# Fitting a nanobody to precorrin-2 dehydrogenase

How does a protein grip a surface rich in charged and polar groups? Each one it buries loses water and needs a replacement partner, while the nonpolar patches between them need a close fit. This site on precorrin-2 dehydrogenase from Mammaliicoccus poses both problems, mixing lysines, histidines and carboxylates with hydrophobic strand residues.

Target sequence: MYPIQLNLKGKHVVIIAGGKIAWRKFSKLKSEPCSIDVIAREFHEHFDTIQLTKHICLIQVDYQREHIAHADLIIIATNQPEK

Starting nanobody: DVQLVESGGGLVQAGGSLRLSCAASGFTFSSSDMYWGRQAPGKGREWVSGIKAILGMPAYASSVKGRFTISRDNAKNTLYLQMNNLKPEDTALYYCVKVETDEYGRPSESDDDDYWGQGTQVTVSS

Predicted structure:
């Protein structure tokens, strides 16, 4: 049985929410060769260690559908499930 | 002919405020992600704040969050950085940066595609 690895090179990932679940997902992705936007109203304190780059942005706004229009991968990391 | 001209730097006492401007030309400003970068004496360049073309979504380095506000005026092709509660560690040459992105907002992998202005000096005295 082969493990399946996703090749994220050149892809744009959007993570919705900024809590502990979002941190876990972000932490696994930050070493990948992709760009990541984390969109949340509030961010868990672990995100204070993250340096801004053109590839990693923490965006503090109320979520709108247009925020994910250009994402290659969308991760919904809320405490409550969404559709 | 991308041109980025920064202004608004100067000498200010700690706790003070400055507003930086960047006049942009030679590209479609409203569709470009824009950033402010800085370089303190003897240190490497660092990203300070960014603003996406999509909905004007702002991002900030943790060291400036809550003190700096990035904004853009697409009608005037101008990028702004409002800097409040300035600290001596904010002393640096501040650059306006146009990040090259595809039509879907994905930044290029190479830093060679980004355009950096000549910078405006901000000096914060204690």

All structures and binding outcomes here are computed predictions, not measurements. Numbering is sequential along each chain and follows no antibody scheme.

Initially, the binder's CDR2 loop lies against target Cys57, Ile59 and His67, while CDR3 gathers around target Lys54. Each mutant is made from the best design so far, the incumbent, and its substitutions are kept only if it outperforms that design.

## A59P/E109D/S110P

Predicted binding is much weaker with A59P/E109D/S110P. In the incumbent, binder Ala59 touches target Cys57, binder Glu109 pairs with target Lys9, and the backbone of binder Ser110 hydrogen-bonds to target Lys54. Proline removes a backbone NH and aspartate shortens the acid's reach, but the mutant cannot be placed reliably and the cause is unresolved.

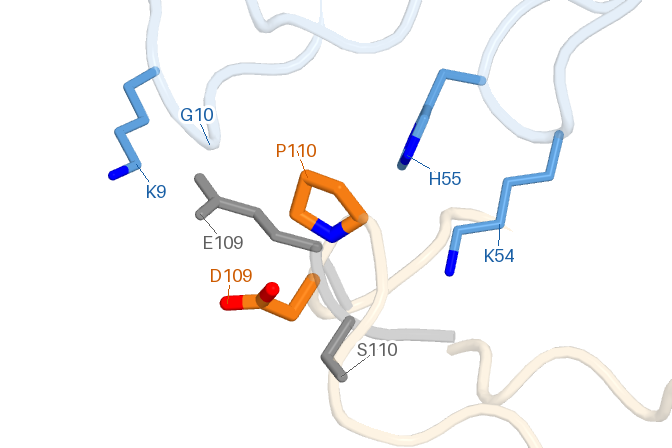
E109D and S110P (old side chains gray, new orange) beside target Lys9, Gly10, Lys54 and His55 (blue). The close-ups each come from a single predicted structure, whose polar contacts are dashed; the text goes by what most predictions agree on, which may be fewer bonds.

## P107V/S108W/S110T

The modelled interface deteriorates sharply with P107V/S108W/S110T. Binder Pro107 originally rests against target Ser35, Lys54 and His55, and the other two positions offer backbone bonds to that lysine. Losing the ring or adding bulk may distort this turn.

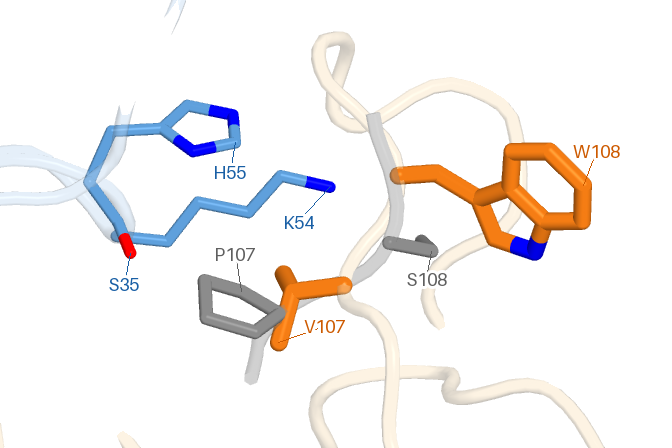
P107V and S108W, overlaid on the incumbent's pose, with target Ser35, Lys54 and His55.

## S108T

S108T leaves predicted binding about the same. The backbone keeps its bond to target Lys54 and adds one to His55, while binder Ser62 loses its packing against target Asp48. The extra methyl seems tolerated, but the starting design stays.

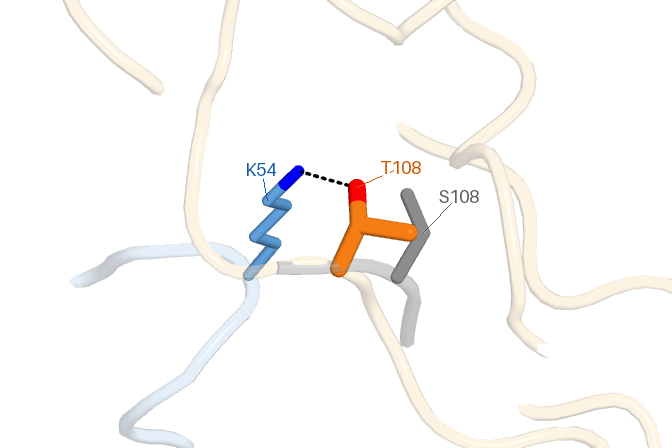
S108T beside target Lys54.

## P58K

P58K is predicted to destabilize the complex greatly. Binder Pro58 only grazes the target strand from Leu58 to Val61, so lost contacts hardly explain this. Its ring may instead help shape CDR2 in this background.

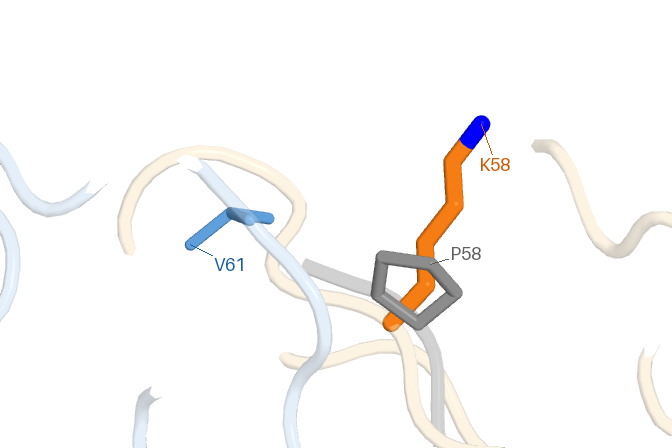
P58K near target Val61.

## G50K

With G50K, predicted binding is weaker. Binder Gly50 lies just within reach of target Leu52, and no dependable arrangement emerges for the lysine mutant. There may be too little room for a long side chain.

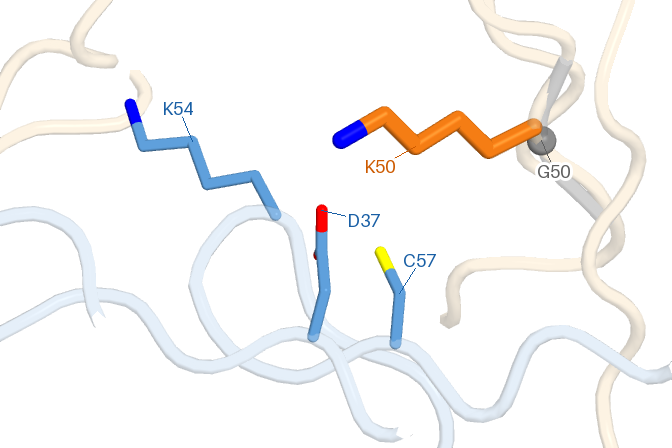
G50K with target Asp37, Lys54 and Cys57.

## G56D/P58K/S108T

The modelled interface improves with G56D/P58K/S108T, which becomes the incumbent. The contacts do not show why: binder position 56 still has no lasting partner, Lys58 only brushes the target strand, and Thr108 keeps the backbone bond to target Lys54.

Alone, P58K is very damaging and S108T neutral, so context evidently matters. Binder Asp56 might compensate for the new lysine through charge or loop shape, but no mutant isolates its effect.

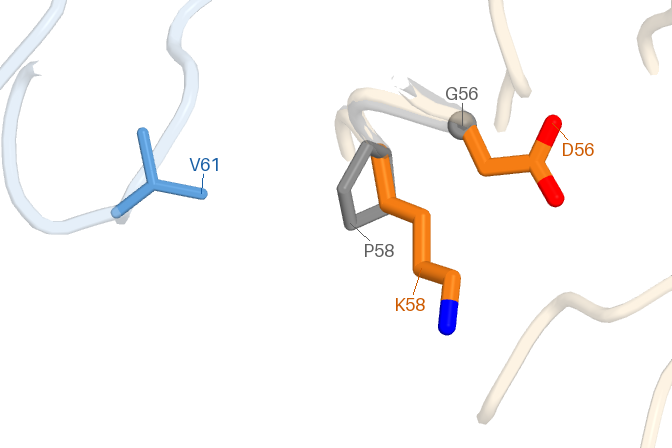
P58K and G56D near target Val61.

## L55G/R106Y/P107D

L55G/R106Y/P107D makes predicted binding far weaker. It removes binder Leu55, which lies against target Glu66 and His67, the salt bridge from binder Arg106 to target Asp72, and the ring of binder Pro107. Any of these losses could contribute.

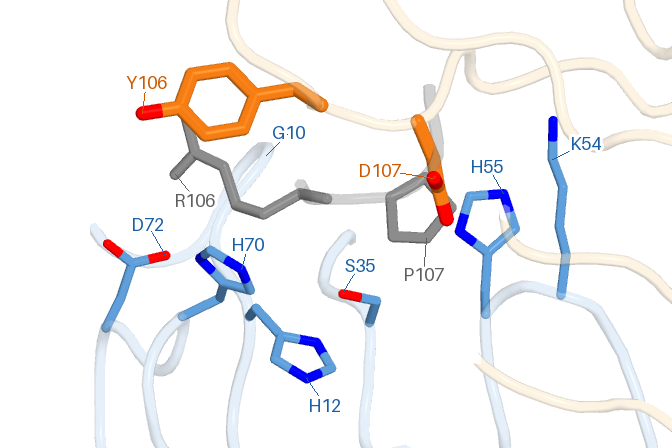
R106Y and P107D, overlaid on the incumbent's pose, with target Gly10, His12, Ser35, Lys54, His55, His70 and Asp72.

## T108S

The reversion T108S has essentially no effect on predicted binding, and Thr108 stays. Serine adds hydrogen bonds to target Lys54 and His55, while binder Arg106 slips off target His12. Both small hydroxyl residues seem suitable, probably because both preserve the backbone bond to target Lys54.

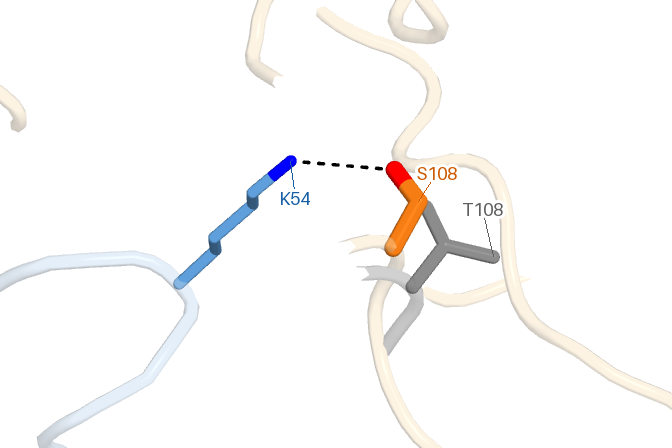
T108S beside target Lys54.

## P107R

P107R is predicted to destabilize the complex severely. A compact ring nestled against target Ser35, Lys54 and His55 gives way to a long cation, and no convincing bound structure results. Crowding, repulsion from the lysine and a looser turn are all plausible causes.

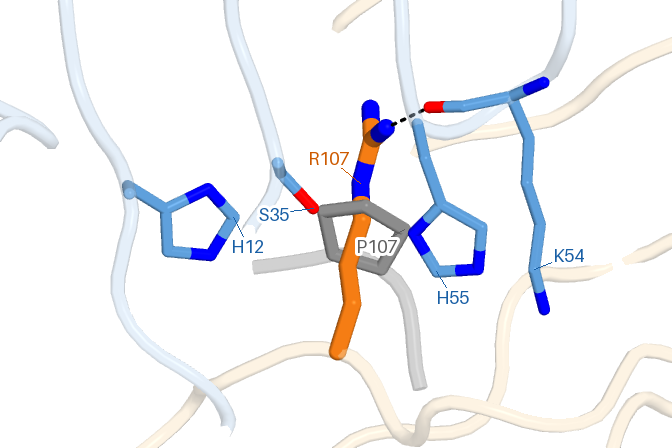
P107R with target His12, Ser35, Lys54 and His55.

## R106H

Predicted binding is stronger with R106H, which is carried forward. Like arginine, histidine lies against target His12 and bonds to the backbone of target Gly10. It trades the salt bridge with target Asp72 for a hydrogen bond and also reaches the backbone of target His70. Elsewhere, binder Leu55 gains contact with target Gln64.

The compact imidazole may suit these partners while costing less to desolvate than arginine. A salt bridge is not automatically the best answer to a carboxylate.

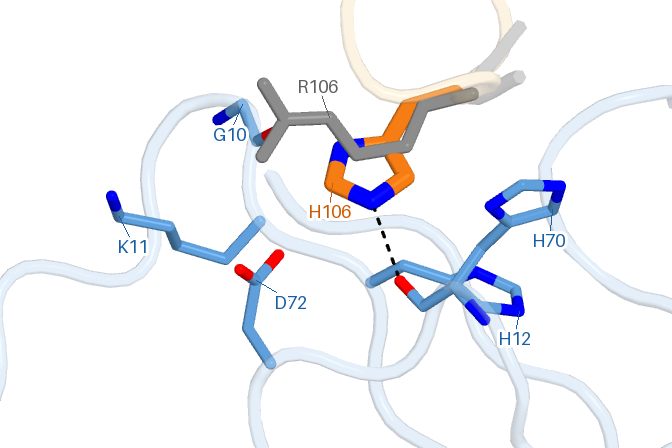
R106H among target Gly10, Lys11, His12, His70 and Asp72.

## D114Y

With D114Y, the modelled interface deteriorates badly. Binder Asp114 both touches target Lys54 and forms a salt bridge with it. Tyrosine is neutral and much larger, so it probably leaves that charge less well compensated and may crowd its neighbours.

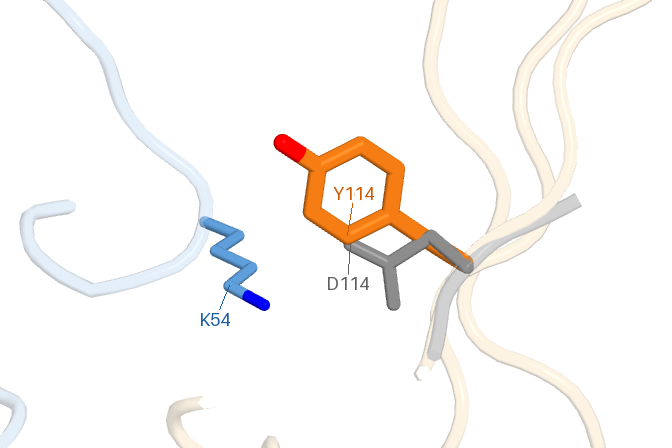
D114Y beside target Lys54.

## Y35D/I54T/Y104V

Y35D/I54T/Y104V gives much weaker predicted binding. In the incumbent, binder Tyr35 covers target Lys54 and Cys57. Binder Ile54 and Tyr104 meet target His70, through packing and a backbone hydrogen bond respectively. All three side chains shrink, and this mutant cannot separate their effects.

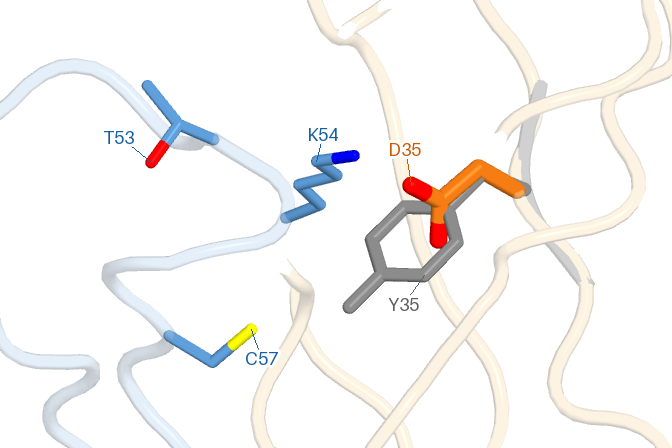
Y35D, overlaid on the incumbent's pose, with target Thr53, Lys54 and Cys57.

## Y35D

By itself, Y35D is predicted to destabilize the complex greatly, so it could account for the preceding result. An acid near target Lys54 sounds attractive, but lysine also has a hydrocarbon stem. The binder's aromatic ring probably shields that stem and target Cys57 as a short carboxylate cannot.

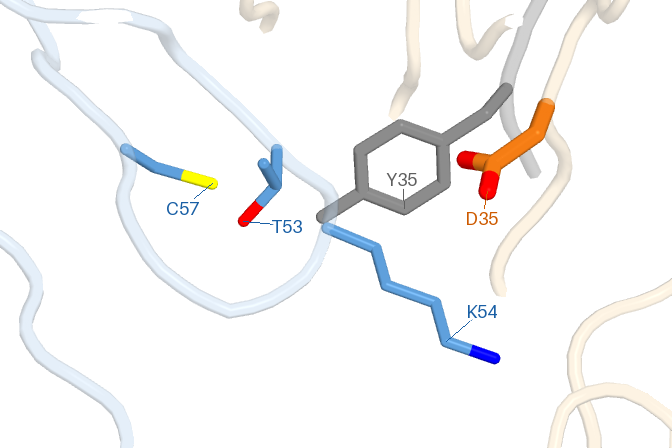
Y35D with target Thr53, Lys54 and Cys57.

## L55Y/K58T/Y104G

The modelled interface deteriorates steeply under L55Y/K58T/Y104G. Tyrosine may not fit where binder Leu55 meets target Gln64, Glu66 and His67, and glycine may loosen the backbone that bonds to target His70. Binder Lys58 makes only glancing contact, though an effect on loop shape cannot be excluded.

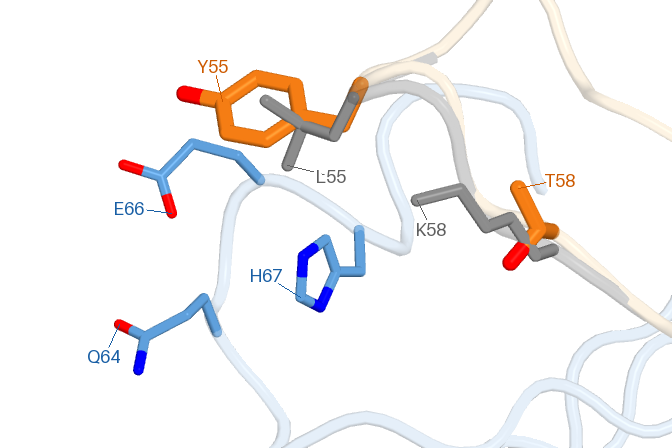
L55Y and K58T with target Gln64, Glu66 and His67.

## G50M

G50M weakens predicted binding. Methionine reaches target Cys57, but binder Tyr35 and Lys52 lose their contact with that cysteine, and binder Leu55 leaves target Gln64. The new contact apparently displaces existing ones, which, together with G50K, suggests that space here is tight.

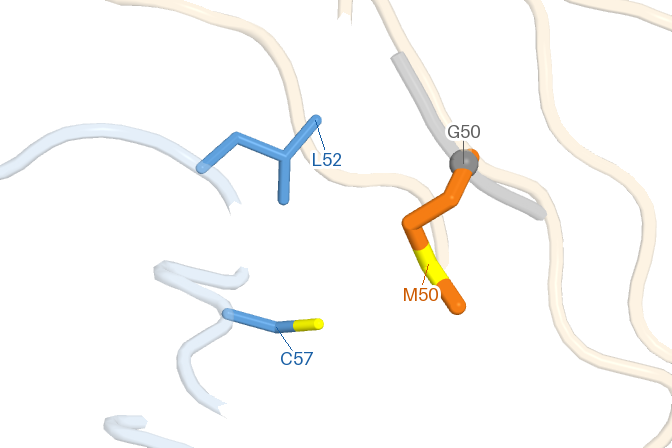
G50M with target Leu52 and Cys57.

## L55N

Predicted binding becomes far weaker with L55N. Leucine lies along target Gln64, Glu66 and His67, whereas the asparagine mutant has no trustworthy placement. Its amide may be costly to desolvate, or may favor a different loop conformation.

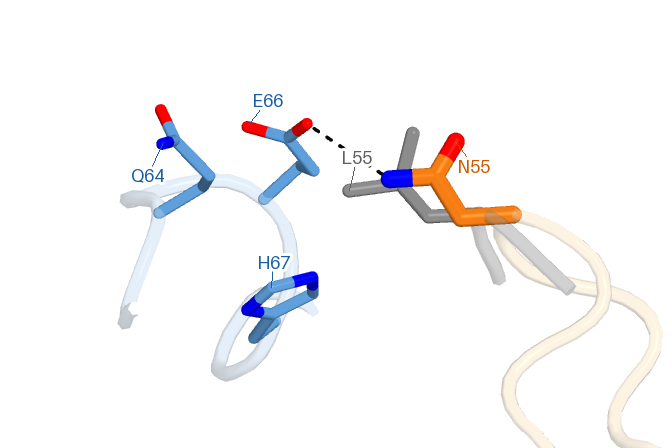
L55N near target Gln64, Glu66 and His67.

## L55P

L55P is predicted to stabilize the complex and is kept. Proline gives up leucine's contacts and makes no persistent ones itself, but its neighbours rearrange. Binder Asp56 now touches target Val61 and hydrogen-bonds to target His67. Binder Ile54 shifts from target His70 to Glu66, and binder Lys52 loses its packing against target Cys57 and Ile59.

Proline probably acts by constraining the backbone so that Asp56 can engage the target. Asparagine, glycine and tyrosine offer no such constraint in return for the loss of leucine.

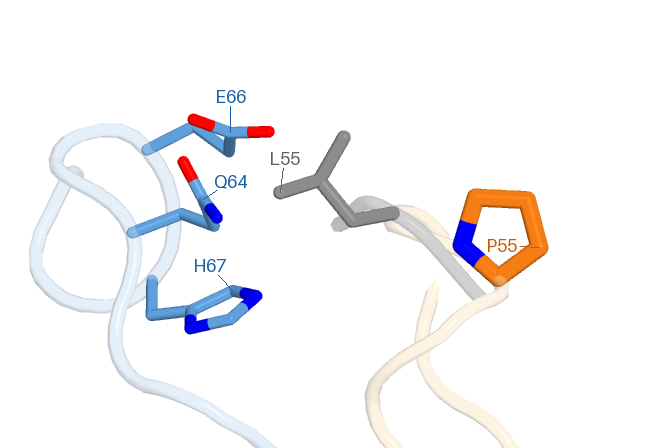
L55P near target Gln64, Glu66 and His67.

## The resulting design

The best design overall carries L55P/G56D/P58K/R106H/S108T. Its predicted binding is far stronger than that of the starting nanobody, although the interface is modelled with only moderate confidence.

Final sequence: DVQLVESGGGLVQAGGSLRLSCAASGFTFSSSDMYWGRQAPGKGREWVSGIKAIPDMKAYASSVKGRFTISRDNAKNTLYLQMNNLKPEDTALYYCVKVETDEYGHPTESDDDDYWGQGTQVTVSS

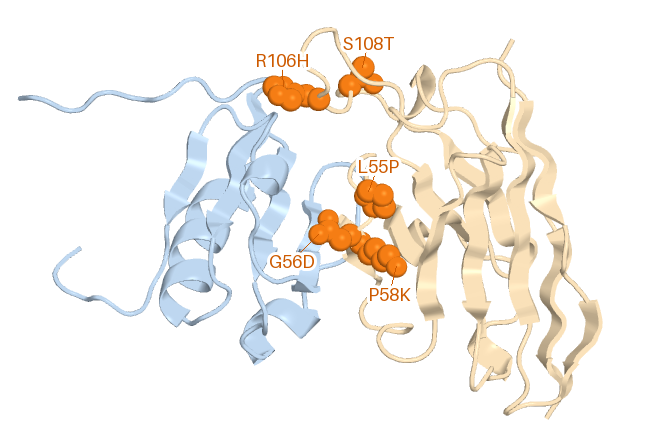
The final complex, with the target pale blue, the binder pale orange and side chains that differ from the start as orange spheres.

## What this target wants from a binder

The predictions favor surrounding target Lys54 with complementary chemistry: an aromatic ring at binder position 35, carboxylates at 111 and 114, and backbone hydrogen bonds from 108 and 110. Single substitutions support keeping binder Tyr35, Pro107 and Asp114, while position 108 accepts serine or threonine. At binder position 106, histidine is preferred to arginine beside target His12 and Asp72.

In CDR2, the predictions favor Pro55 in the presence of Asp56 and Lys58, apparently for loop shape, even though Asp56 sits near the like charge of target Glu66. Packing by binder Trp47 and Met57 also persists, as do salt bridges from binder Lys52 and Glu109 to target Asp37 and Lys9, though none is tested alone.

The changes to avoid, on these predictions, are long side chains at binder position 50, asparagine at 55, P58K on its own, and substitutions that strip packing or charge pairing from target Lys54.